Designing a minibinder against bacterial thioredoxin

The active-site face of bacterial thioredoxin offers a binder an exposed tryptophan beside loops of mostly polar and small hydrophobic residues. The problem is to cover nonpolar surface without stranding the backbone groups around it. All structures and outcomes here are computed, and none is measured.

Target: MSHAIPKVTDAEFPGMVLGGGRPSVVDFWATWCAPCRQLDGILEEMARSYEGKISFYKVDVNESAGTASRYAVRSIPTLLFFDGGEVVDQAVGAISREDIEEKLRQLAAGG

Starting binder, 90 residues: PSHHADPIIDELSRLMLRLMREHGVPRMEIAQARELIRDLRRAVHRKRPKKSEIREELHNIAEQAKFHLGDSAGPVIELVDELRRRLLGD

Structure prediction before any mutation:
Amino acid sequence: MSHAIPKVTDAEFPGMVLGGGRPSVVDFWATWCAPCRQLDGILEEMARSYEGKISFYKVDVNESAGTASRYAVRSIPTLLFFDGGEVVDQAVGAISREDIEEKLRQLAAGG
Amino acid sequence: PSHHADPIIDELSRLMLRLMREHGVPRMEIAQARELIRDLRRAVHRKRPKKSEIREELHNIAEQAKFHLGDSAGPVIELVDELRRRLLGD
Repeated sequence: MSHAIPKVTDAEFPGMVLGGGRPSVVDFWATWCAPCRQLDGILEEMARSYEGKISFYKVDVNESAGTASRYAVRSIPTLLFFDGGEVVDQAVGAISREDIEEKLRQLAAGG
Repeated sequence: PSHHADPIIDELSRLMLRLMREHGVPRMEIAQARELIRDLRRAVHRKRPKKSEIREELHNIAEQAKFHLGDSAGPVIELVDELRRRLLGD
């Protein structure tokens, strides 16, 4: 079993995601989103591969509506890629493994 | 074969999808709503329906409605609650 990606609430998000000091990836999801579950396995694999280099987080859009609203998340799954506290990339909807891998390479390389 | 809940599921489908369109909800999310309603109907029509599965599907429909419709979700939630009463005894 892979390591679970931590869930981050509206209260935790600024400190953990924006203030963390590493690039991060945030998975916006909900229980009603079947494609979001298909993404879980891919993200857990990538979190292991980038341990120490990129932090991975999940935001439940029903529980943390403030964060979803702040970043104008209107469709899920949505991945937001953060560096230096700013969104530097995104992937929305039918997100392939290859898309994720490419975006993670760019995030790790260029910060 | 028909099920006594089918008319309410039909009404839920029409209402939720209409409200989502009126709120400018993206097509991809409307497609997900259709799939959730299809999953609910499938769960209700199983040879041996499971109340836990039906409860989960109804919860998911309500949560998606709340996410997209906010304060306008009320009529959808009322139909979900009626289905809970008829199918789960809530």

The binder engages mainly through helix 2 (M28, E29, Q32, L36) and helix 3 (N60, E63, Q64, F67), which both meet the target's W32. Every change is to the binder, and each variant is compared with the working design, the best so far.

Per the model, E29R probably lowers affinity sharply. E29 lies against the target's W32 and S75 and hydrogen-bonds to the I76 backbone, whereas the arginine variant has no reliable placement. A long cation may fit poorly so near the target's R74.

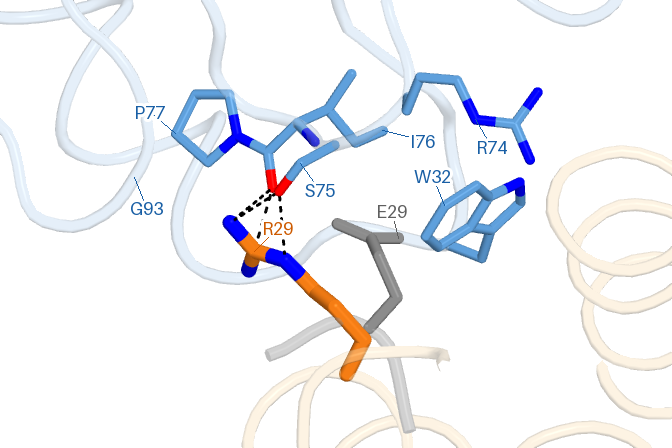
E29R near target W32, S75 and I76, with the old side chain gray, the new one orange and target residues blue. Only one of the repeated predictions is pictured each time, with dashes for its possible hydrogen bonds; a bond that most other predictions lack is treated as absent in the text.

Q32H with E63L leaves predicted binding about where it was. Histidine gives up the bond to the target's I76 backbone and only grazes P35 and I76. Leucine keeps the backbone bond to target N62 and adds contact with W32, so losses and gains may cancel.

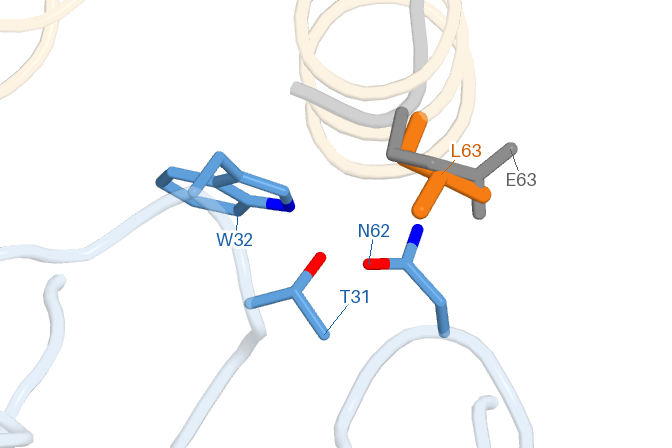
E63L beside target T31, W32 and N62.

If Q64N with F67A is tested, it should come out far behind the working design. Both original residues rest on target W32, and F67 also reaches V61. No convincing complex forms with the shorter pair, plausibly because too little covers the tryptophan.

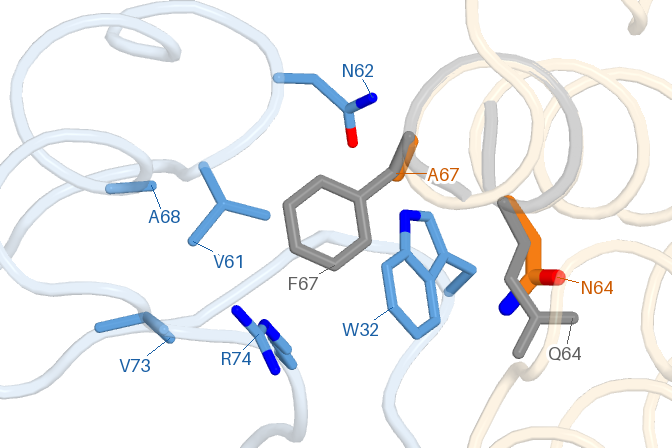
Q64N and F67A laid onto the earlier design's pose, near target W32 and V61.

Where H59A is made, modelled affinity slips. This helix 3 histidine only brushes target T31, and alanine makes no lasting contact. M28 and E29 also lose packing, suggesting an indirect effect on how the binder sits.

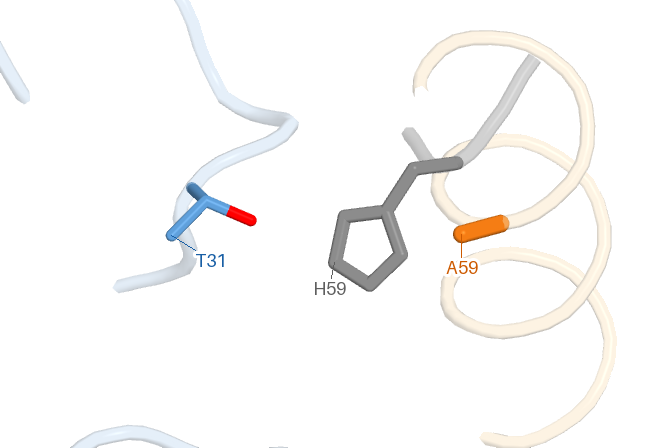
H59A beside target T31.

The bottom line on N60Y with H68M is essentially unaffected binding in the model. Tyrosine trades a hydrogen bond to target T31 for packing on T31 and W32, perhaps an even exchange. Position 68 skims target W32 and R74 with either side chain.

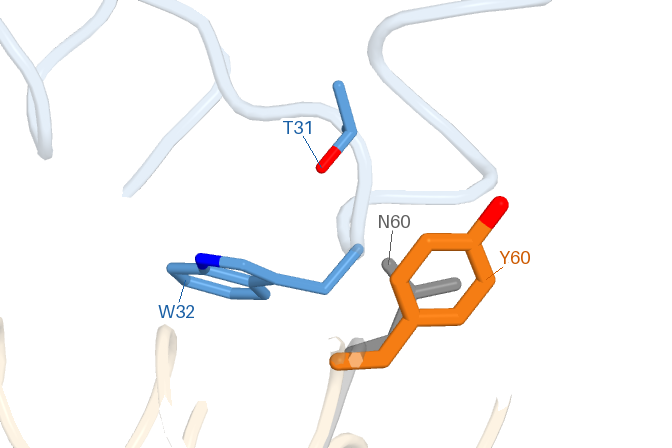
N60Y beside target T31 and W32.

According to the model, E63N probably makes little difference to affinity. Packing on target N62 and the backbone bond to it both survive, as might be expected of a bond that needs no particular side chain.

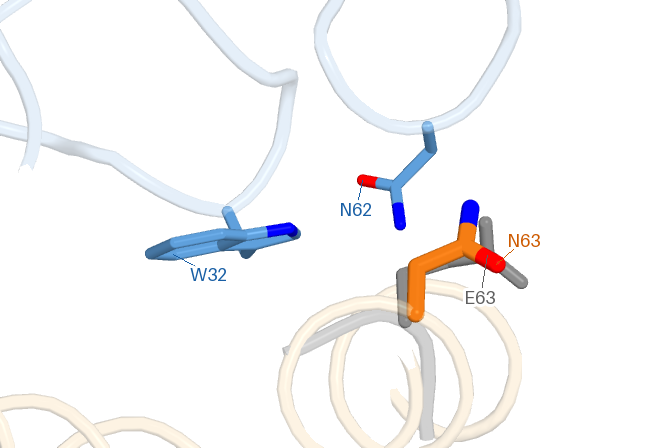
E63N beside target W32 and N62.

F67Q greatly impairs predicted binding. The phenyl ring sits against target W32 and V61, and with glutamine the binder finds no dependable position. This single change suggests that a polar amide cannot replace the ring's nonpolar surface.

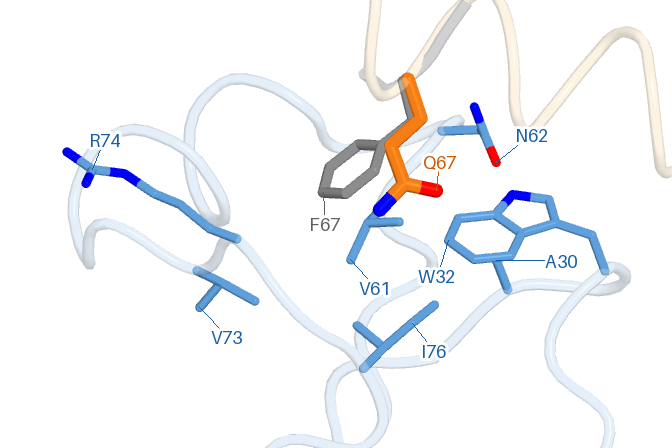
F67Q laid onto the earlier design's pose, near target W32 and V61.

If N60H with E63K is tested, it should finish ahead of the working design. Histidine packs on target T31 and W32 in place of the T31 hydrogen bond, while lysine retains the contacts with N62. Ring packing or the charge reversal could be responsible, and both changes are carried forward.

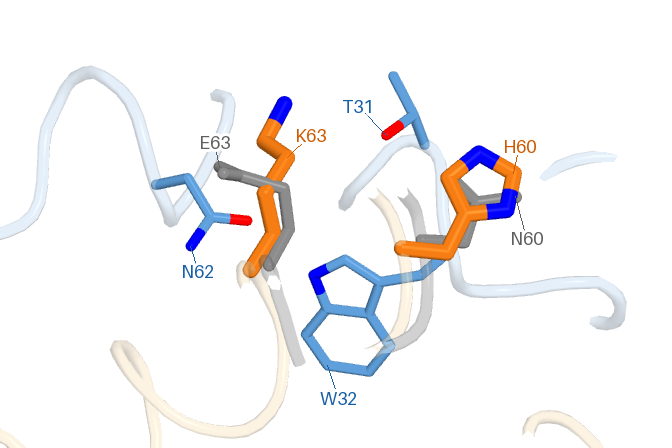
N60H and E63K beside target T31, W32 and N62.

Where Q32E and K63Q are made, computed affinity drops steeply. In the working design, binder Q32 now packs on target W32 and bonds to its backbone. Glutamate keeps the packing but bonds to the A34 backbone, and Q63 still holds N62. Despite gains elsewhere, binder G24 and P26 lose target R74. The added negative charge may shift the fit, though neither change is isolated.

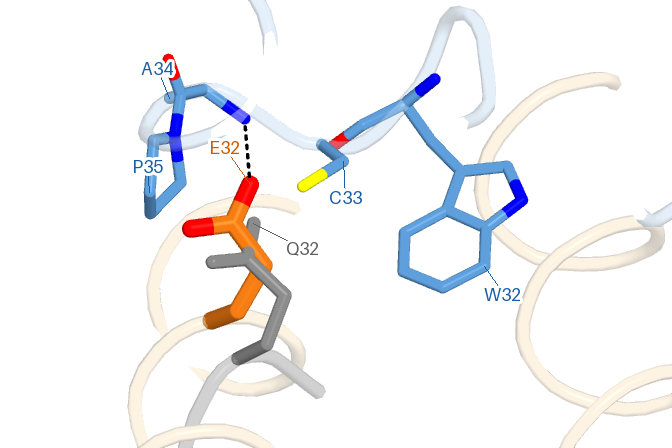
Q32E beside target W32, C33, A34 and P35.

The bottom line on E29M is improved predicted binding. Methionine gives up the bond to the target's I76 backbone and packs on I76 itself, as well as W32 and S75. Binder F67 and H68 also gain contact with target R74. A flexible, uncharged chain seems to suit this partly hydrophobic spot better than glutamate or arginine, and M29 joins the working design.

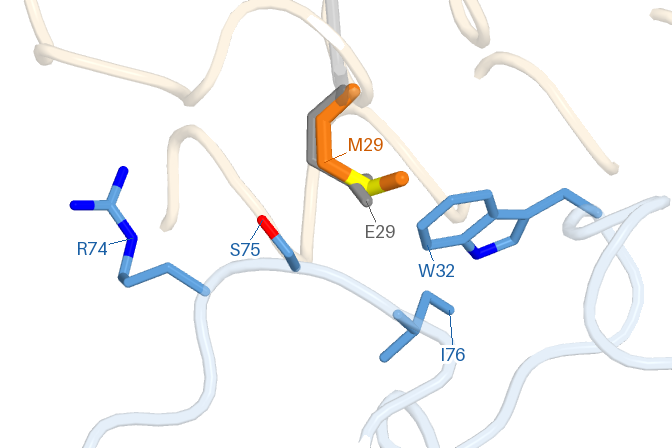
E29M among target W32, R74, S75 and I76.

Per the model, Q64H with I77V probably weakens binding severely, leaving no credible complex. Q64 rests on target W32, while binder I77 in helix 4 has no regular target contact. The histidine is the likelier cause, but valine could disturb the binder's own packing.

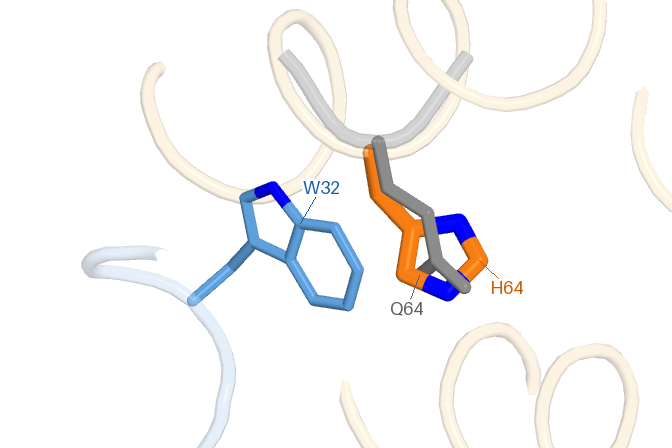
Q64H beside target W32.

H60D with Q64F substantially impairs modelled binding. Aspartate hydrogen-bonds to target T31, and both new residues touch W32, but binder Q32 and H68 lose their bonds to the target backbone. A charge or a bulkier ring beside the tryptophan may displace these neighbors.

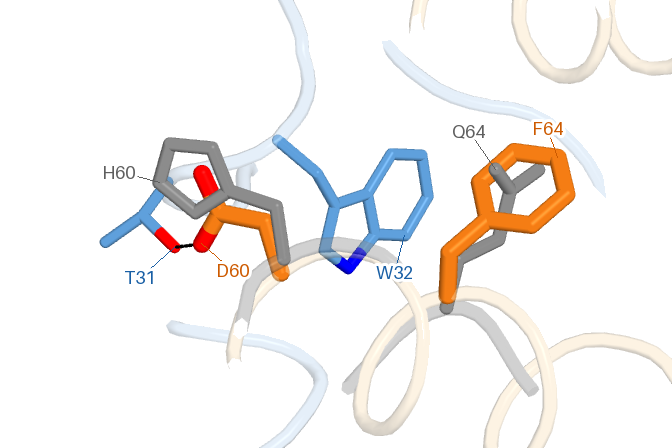
H60D and Q64F beside target T31 and W32.

If H60M with F67R is tested, it should trail the working design by a wide margin. The rings that meet target T31, W32, V61 and R74 are gone, and the model cannot settle on an arrangement. As with F67Q, a polar group at 67 could be enough to explain this.

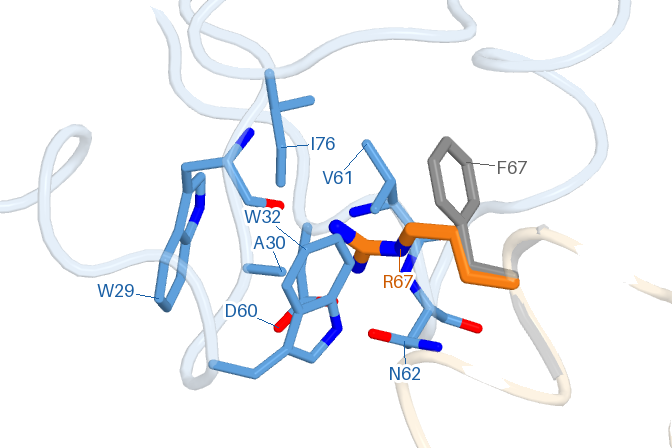
F67R laid onto the earlier design's pose, near target W32 and V61.

Where M28I and L36M are made, predicted affinity falls a long way. M28 packs on target S75 and G93, whereas isoleucine hardly reaches S75. M36 improves contact with target W32, yet binder Q32 and H68 again lose their bonds to the target backbone. Either branching at 28 or crowding at 36 might shift helix 2.

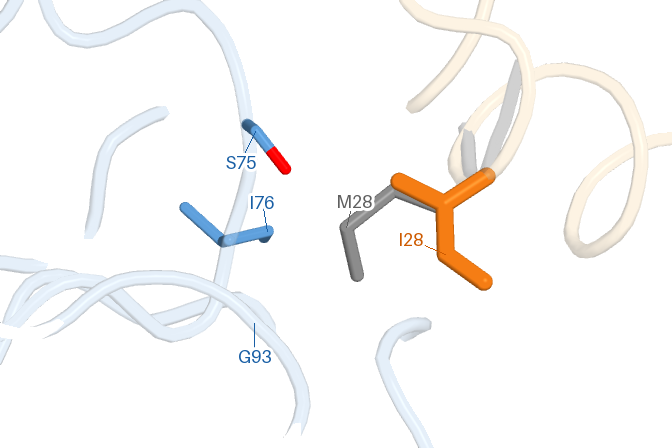
M28I near target S75, I76 and G93.

The bottom line on M29Y with F67A is much poorer computed binding, with no trustworthy placement. The pair replaces residues that pack around target W32 and on V61 and I76. Losing F67 may suffice, so this says little about tyrosine at 29.

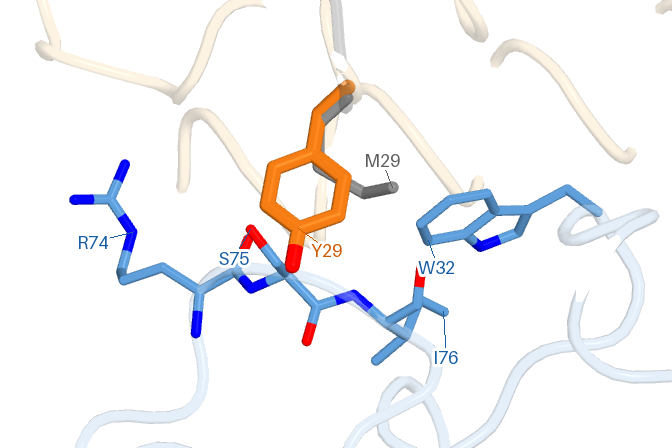
M29Y laid onto the earlier design's pose, near target W32, S75 and I76.

According to the model, M28D with R48E probably boosts affinity. Aspartate replaces packing on target S75 and G93 with a hydrogen bond to S75, and F67 loses touch with R74. Binder loop position 48 makes no persistent contact either way. The new bond is a plausible cause, although overall charge also changes, and both changes are kept.

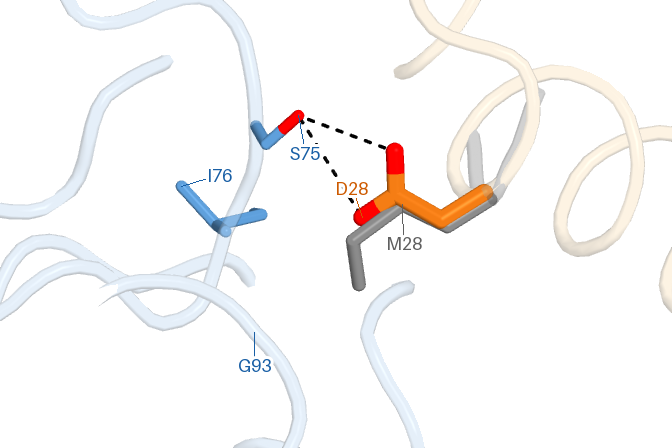
M28D near target S75, I76 and G93.

P26A with Q32M is very damaging to predicted binding. Binder loop residue P26 leans on target R74, and binder Q32 on W32 and C33. The variant has no reliable position, perhaps through losing the proline's rigidity, the glutamine's polar tip, or both.

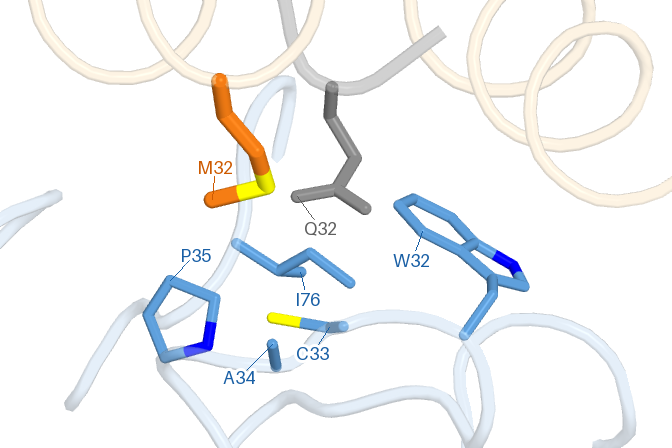
Q32M near target W32, C33 and P35.

The best design carries M28D, E29M, R48E, N60H and E63K. It is predicted to bind far better than the start, with a confidently modelled interface.

Final binder: PSHHADPIIDELSRLMLRLMREHGVPRDMIAQARELIRDLRRAVHRKEPKKSEIREELHHIAKQAKFHLGDSAGPVIELVDELRRRLLGD

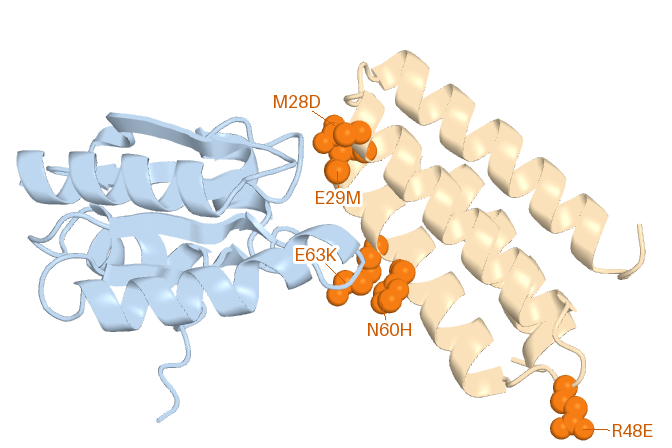
The final complex, with the target pale blue, the binder pale orange and side chains that differ from the start as orange spheres.

The predictions favor a binder that surrounds the target's W32, here with M29, Q32, H60, Q64 and F67. The clearest evidence supports phenylalanine at 67, against target W32 and V61, and a flexible hydrophobe at 29, reaching I76. Paired changes also favor glutamine at 32 and 64, a ring such as histidine at 60, and aspartate at 28 to bond with target S75. Binder P26 and H68 hold target R74. Position 63 meets target N62 with a backbone bond and accepts several side chains, with lysine in the best design.

The predictions argue against arginine at 29, small or polar residues at 67, and trimming H59 to alanine. Less certainly, they disfavor acids at 32 or 60 and any resizing of Q64. Extra contact with the tryptophan is not enough in itself, and the model favors packing that leaves the neighboring interactions in place.